Target, a sigma-E family RNA polymerase sigma-70 factor from Actinomycetes: MKTDRSSERTERDRQFAGFVAEKRGHMLHTARLLTAGDNHLAEDLVQTALTKLFVSWRAFQQAESPNAYIKRALFNALMDERRRIWRRFERPVAEVPEGPGVATGADADPELARALKELPPRMRAAVVFRFVHDMDVADTAVALGCSAGTVKSQTARALDKLRASLSPSATPLIPQGATR

Starting design, a 64-residue minibinder: MIERVDDGYWSAIAREPDGLYSQVYVLSPDGTYLLPESEDARLTLAEARRLAREGVERLKRRRR

Predicted complex (target, then binder):
Amino acid sequence: MKTDRSSERTERDRQFAGFVAEKRGHMLHTARLLTAGDNHLAEDLVQTALTKLFVSWRAFQQAESPNAYIKRALFNALMDERRRIWRRFERPVAEVPEGPGVATGADADPELARALKELPPRMRAAVVFRFVHDMDVADTAVALGCSAGTVKSQTARALDKLRASLSPSATPLIPQGATR
Amino acid sequence: MIERVDDGYWSAIAREPDGLYSQVYVLSPDGTYLLPESEDARLTLAEARRLAREGVERLKRRRR
């Protein structure tokens, strides 16, 4: 009987089901952070990432950093969704960020949550991976699809933007003297 | 890890592959500072947090 391919497919389905049971919750938590609390988009990103992981299951199993691979799938899903939105609109954004989307970091500090929401998506992802998920530079580089040097520069820029948002009473860094 | 250290002061502490920490940043009202003693250090979390607190105190003393 020629069931070897059927048996391999059944084993992969079993492995994937176990993976989903173990990892989906964490993936959703990450997606909620990446989307600044847009729960519907976060669910969509998780589904898209899971689909991509299933299609490329063998490549995922051979990844040197499975965690970074998963984060890459989530980040790419976010960037793909933003790319599609931009194409549909002639102008940048008509849709408001409607996140009641609070408070996902440790301790859920409302000021930090708001400041994270104000970051551009790539910068927000860099902060989330490096400082909320405690990923090292190399794994973060894999997740963002960039070099380690780019991670370091993006992280530094992101932290300064976060600092400015956290200190609204402070003099704005640049705009007052340049132009409006 | 990002934590409030004092009013208007936050720390961001980066993890390295061996599970220790380096690159302790202080986010202050007037700037973001990478503490130089932490850049290539291999710190426990407690040590990194101590450096962050000391860095904040030094920056507060500079403000007049």

The largely helical target site had a hydrophobic center (L112, V127, F131, L159, L162, L166), bordered by acidic residues (D109, E111, D134, D136, D160) and by R130 and R163. The binder met it with strands and loops, its M1 forming a backbone hydrogen bond with F131. Throughout, residues numbered above 100 belong to the target and all others to the binder.

All structures and binding changes were computational predictions, not measurements. Each variant was built on and compared with the reference, the best design up to that point.

## Variant 1: D7→P

Loop residue D7 made no lasting contact with the target. With proline there, the modelled interface was essentially unchanged, and the starting design remained the reference. P7 was equally uninvolved, suggesting a tolerant position outside the interface.

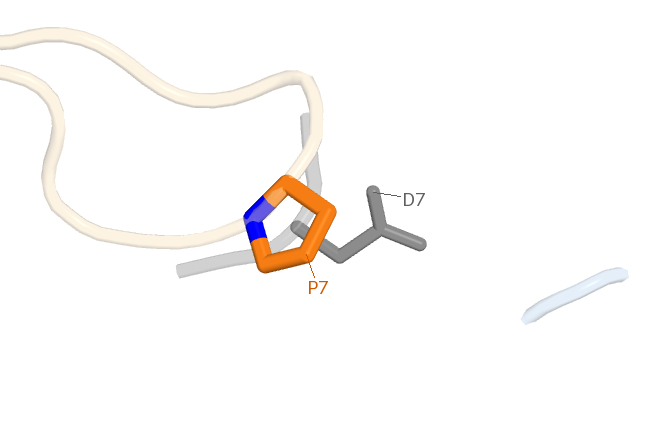
D7→P, with no target residue near enough to draw; close-ups show old side chains in gray, new ones in orange and target residues in blue. In every panel, a dashed line is a polar contact in that particular model; the text goes by what most predictions agree on, which may be fewer bonds.

## Variant 2: R4→Q/W10→Y/R15→E

R4, on strand 1, formed salt bridges with D109 and E111, while W10, on strand 2, lay against D109, L112 and L166. Loop residue R15 touched D134 and made a backbone hydrogen bond with R130. The modelled interface deteriorated sharply. No reliable binding pose emerged, but removing two positive charges beside acidic residues was a plausible cause.

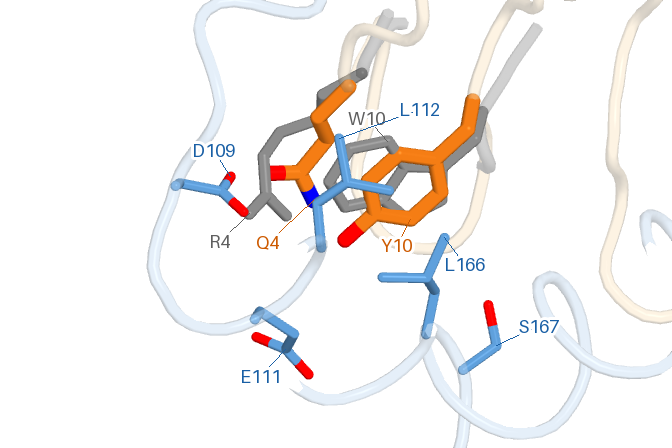
W10→Y and R4→Q with target D109, E111, L112 and L166.

## Variant 3: A14→K

Loop residue A14 only grazed R130 and F131. Lysine was computed to be unfavorable. It pressed against the likewise positive R130, while the M1–D134 hydrogen bond and A12–L159 packing disappeared. Repulsion and crowding probably outweighed new contacts with S167.

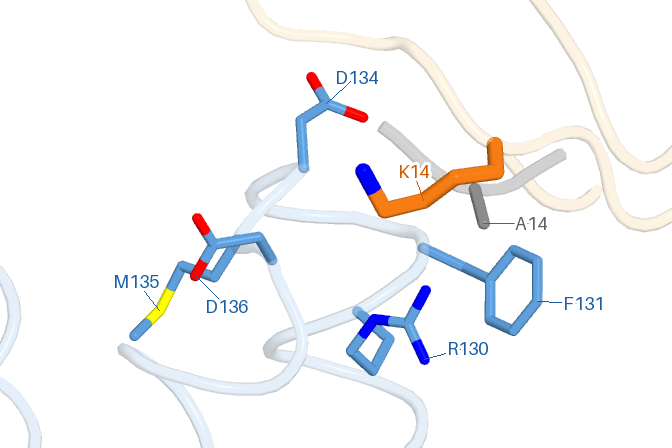
A14→K with target R130, F131 and D134.

## Variant 4: A14→M/P17→A/Q23→H

Among these loop residues, P17 rested on D136, A14 brushed R130 and F131, and Q23 just reached R130. The modelled interface deteriorated. M14 packed against R130 and F131, but contact at positions 17 and 23 diminished and the T32–D160 hydrogen bond was lost. No single mutation could be blamed.

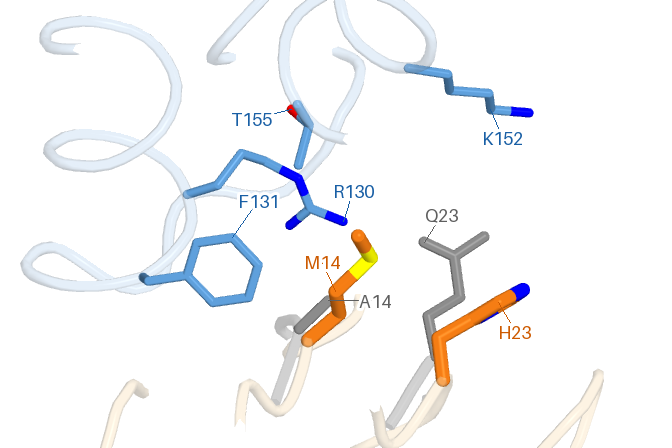
A14→M and Q23→H with target R130, F131, K152 and T155.

## Variant 5: A14→M/R15→N/E16→Q

R15 engaged R130 and D134, flanked by light contacts from A14 (to R130 and F131) and E16 (to D136). The combination was computed to be strongly unfavorable. N15 hydrogen-bonded to D134 and M14 met F131, but the backbone hydrogen bonds from position 15 to R130 and from M1 to D134 vanished, possibly loosening this edge.

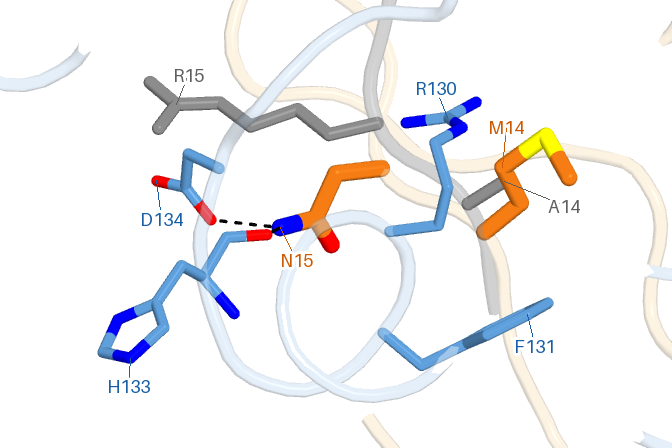
R15→N and A14→M with target R130, F131 and D134.

## Variant 6: P17→K/A46→E

P17 sat against D136, whereas A46, in the binder's helix, had no persistent target partner. The modelled interface improved, and this variant became the reference. K17 scarcely reached D136, but neighboring E16 gained a salt bridge with R130. A freer loop or positive charge near D136 may have helped, although neither mutation was tested alone.

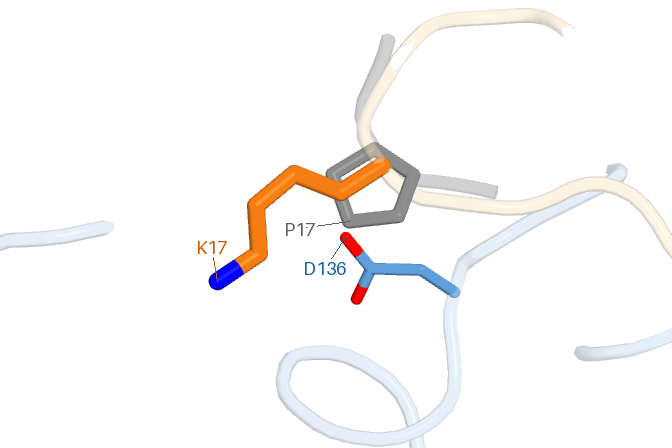
P17→K with target D136.

## Variant 7: S28→E

S28, on strand 3, lay at the fringe of R163 and S167. Glutamate was computed to be neutral and was not retained. It remained peripheral, forming no salt bridge with R163, and a lost Y25–F131 contact carried no evident cost.

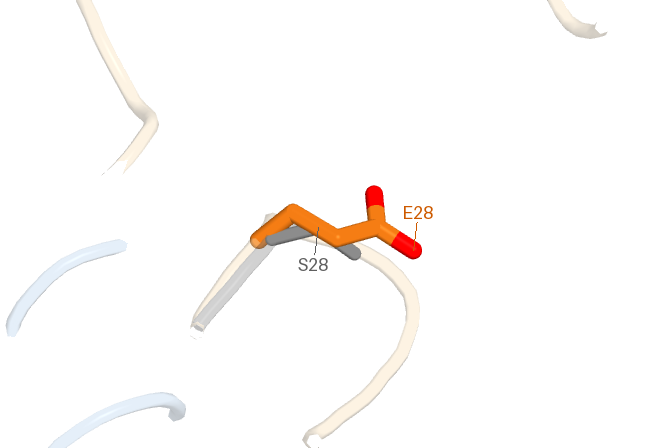
S28→E, with no target residue close enough to be shown.

## Variant 8: R15→Q/E16→D/T32→F

R15 contacted R130 and D134, E16 paired with R130, and T32, on strand 4, hydrogen-bonded to D160. The modelled interface held level, so the reference stood. F32 spread over A156, L159 and D160, perhaps offsetting the loss of its predecessor's hydrogen bond, both links to R130 and A12–L159 packing.

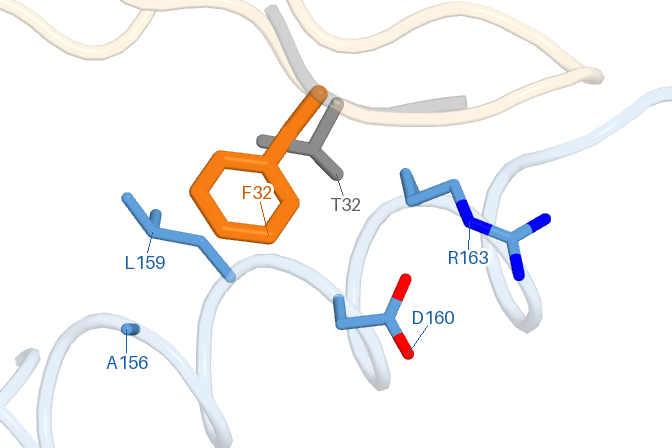
T32→F with target A156, L159, D160 and R163.

## Variant 9: R15→F/Y21→F

R15 linked its loop to R130 and D134, and loop residue Y21 lightly touched D134. The pair was computed to be highly unfavorable. The binder could not be placed with confidence, though two nonpolar rings would be expected to suit acidic D134 poorly.

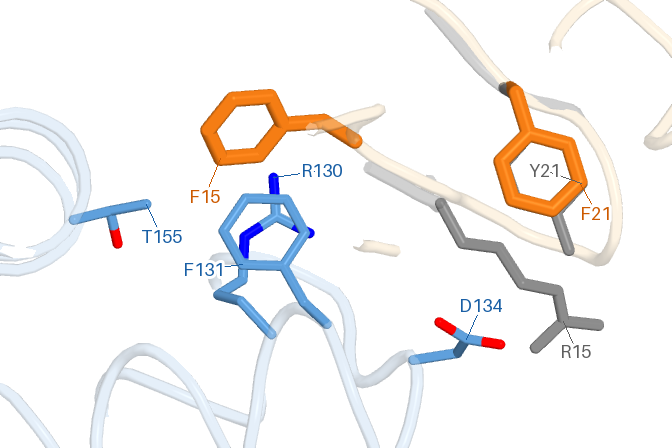
R15→F and Y21→F, laid onto the reference pose, with target R130, F131, D134 and T155.

## Variant 10: E16→R/K17→H/L27→Y

E16 formed a salt bridge with R130, K17 skimmed D136, and L27, on strand 3, lay against L162 and R163. A steep deterioration of the modelled interface followed, leaving no dependable pose. Charge reversal beside R130 and added bulk at position 27 were both possible causes.

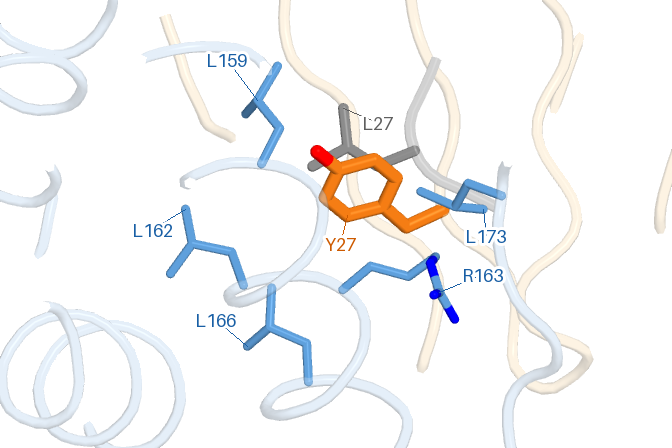
L27→Y with target L159, L162, R163 and L166.

## Variant 11: I13→L

I13, on strand 2, made only marginal contact with F131 and D134. Leucine was computed to be favorable and entered the reference. Its own contacts stayed marginal, but I2 gained a backbone hydrogen bond with F131 as Y25 lost its packing there. The benefit was probably indirect, through the seating of strand 1.

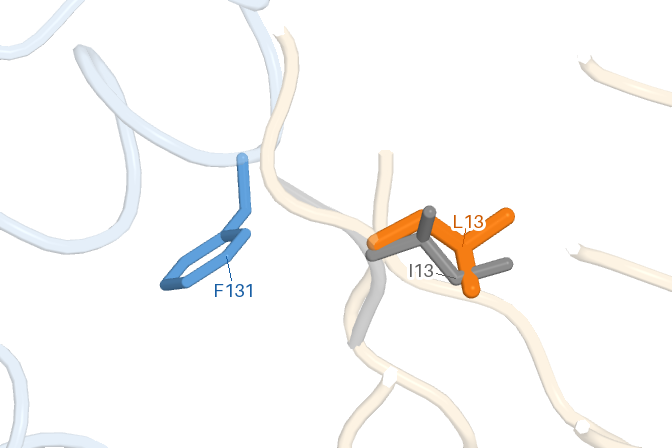
I13→L with target F131.

## Variant 12: W10→Y/K17→P/Y25→W

W10 covered D109, E111, L112 and L166, K17 now formed a salt bridge with D136, and Y25, on strand 3, rested on L159. The modelled interface changed little, and the reference was kept. Both new aromatics preserved the leucine contacts, and Y10 hydrogen-bonded to D109, perhaps balancing the salt bridges lost at positions 16 and 17.

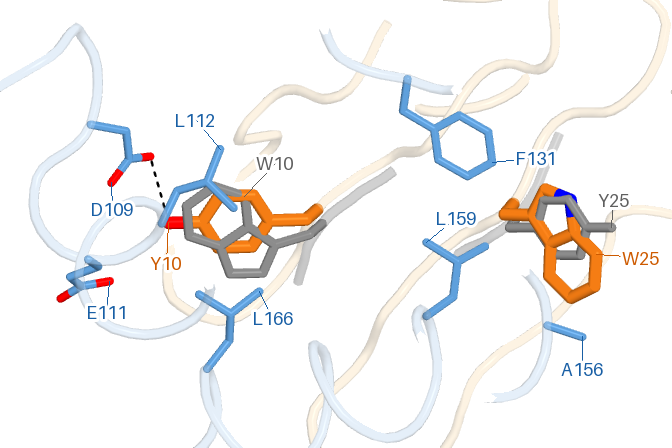
W10→Y and Y25→W with target D109, L112, L159 and L166.

## Variant 13: A14→M

A14, still barely reaching R130 and F131, was here the only residue changed. The modelled interface deteriorated. Methionine packed against both, and R15 and K17 gained salt bridges, but the M1–D134 and I2–F131 hydrogen bonds and A12–L159 packing were lost. The long side chain apparently gained contact at the expense of the neighboring strands.

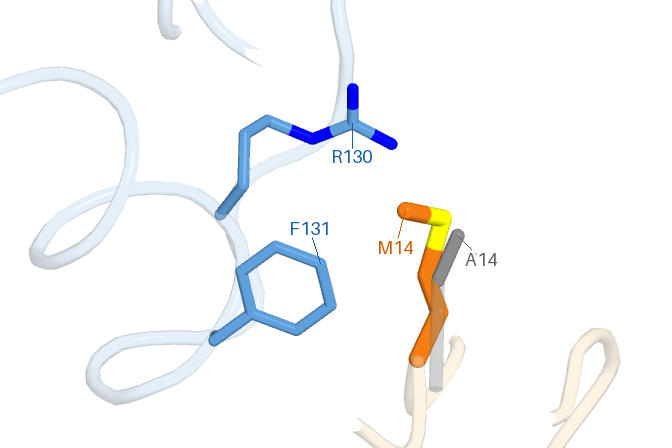
A14→M with target R130 and F131.

## Variant 14: A12→W/A14→E/G31→E

A12, on strand 2, nestled against F131 and L159. A14 grazed R130 and F131, and G31, on strand 4, grazed R163. Together the mutations were computed to be unfavorable. W12 additionally reached T155 and L162, and E14 met F131, but the E16–R130 and K17–D136 salt bridges broke, suggesting that added bulk disturbed the loop.

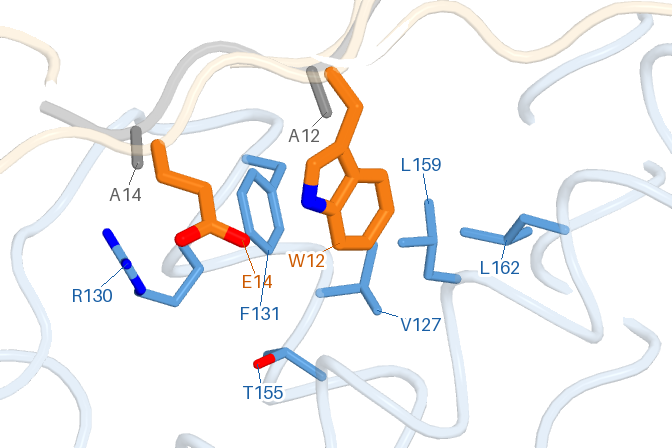
A12→W and A14→E with target R130, F131, T155, L159 and L162.

## Variant 15: Y25→F

The ring of Y25 leaned on L159. Without its hydroxyl, the modelled interface deteriorated. The binder shifted, F25 touched L159 and R163, and A12 lost both F131 and L159. Poorer seating on the hydrophobic center was the likely cost in this background.

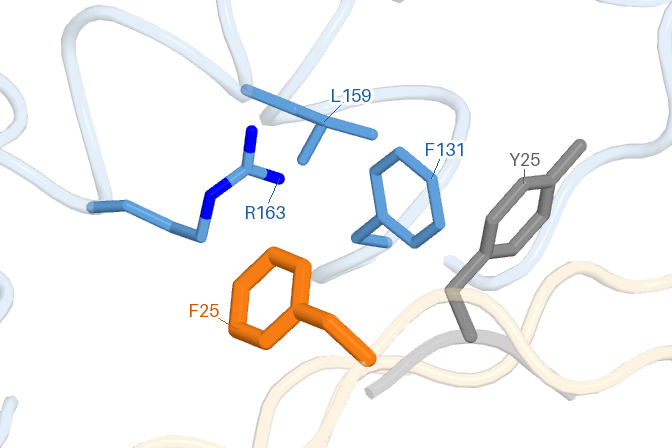
Y25→F with target F131, L159 and R163.

## Variant 16: D7→P/A14→P/Y25→F

D7 had no regular target partner, A14 brushed R130 and F131, and Y25 contacted L159. The modelled interface improved, and all three mutations joined the reference. P14 packed against F131, F25 spanned F131 and L159, and A12 kept its contacts, although the I2–F131 hydrogen bond was lost. Since D7→P alone had been neutral and Y25→F unfavorable, compact P14 may have helped seat F25, but it was never tested alone.

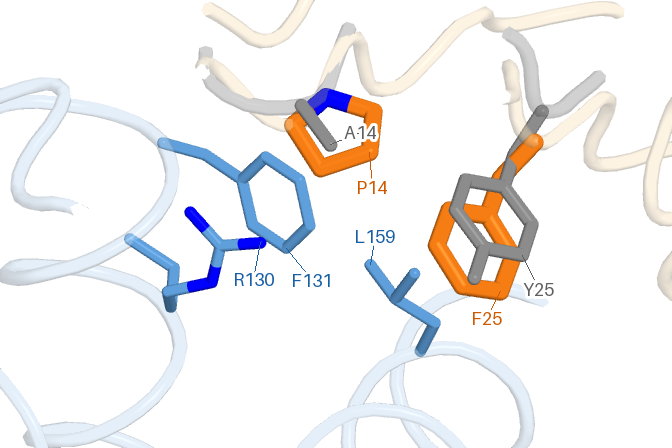
Y25→F and A14→P with target R130, F131 and L159.

## Variant 17: R4→K/E16→V

R4 bridged D109 and E111, while E16 now only skirted R130 and D136. This pair was computed to be markedly unfavorable. K4 paired with E111 alone, V16 made no stable contact, and K17 lost its packing on D136. Lysine probably could not span two carboxylates as arginine's broad guanidinium had, though valine may also have contributed.

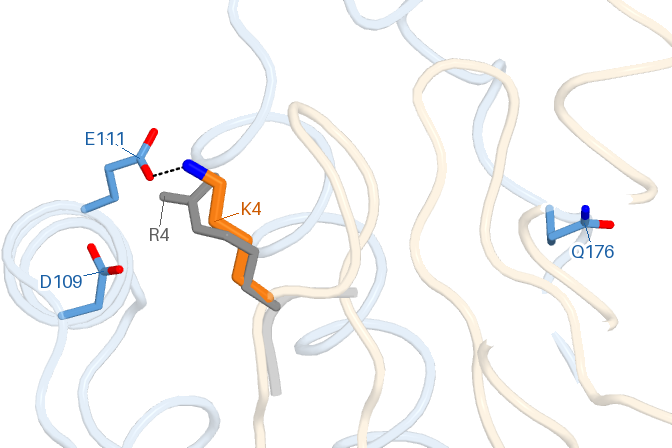
R4→K with target D109, E111 and Q176.

## Final design and target preferences

Variant 16 was the best design, carrying D7→P/I13→L/A14→P/P17→K/Y25→F/A46→E. Its interface was confidently predicted and computed to be far more favorable than the starting one.

Final sequence: MIERVDPGYWSALPREKDGLYSQVFVLSPDGTYLLPESEDARLTLEEARRLAREGVERLKRRRR

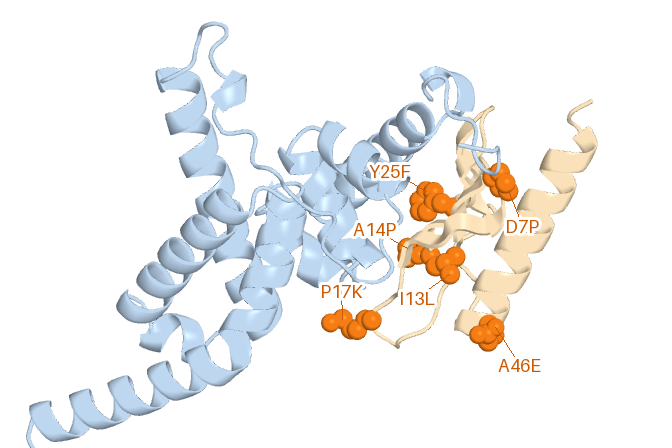
The final complex, with the target pale blue, the binder pale orange and side chains that differ from the start as orange spheres.

The predictions favored a binder that hydrogen-bonded to the F131 backbone through M1 and covered the target's hydrophobic center with I2, a small residue at 12 and aromatics at 10 and 25. Around this core, they favored positive side chains facing acidic ones: R4 at D109 and E111, R15 at D134 and K17 at D136. L27, P29 and T32 completed the interface along R163 and D160.

Position 14 fared best with compact alanine or proline, and phenylalanine at 25 was favorable only in the combination containing P14. The predictions argued against long side chains at 14 and against extra contacts that displaced existing ones. They also suggested caution in replacing R4 or R15, although those changes were only examined alongside others.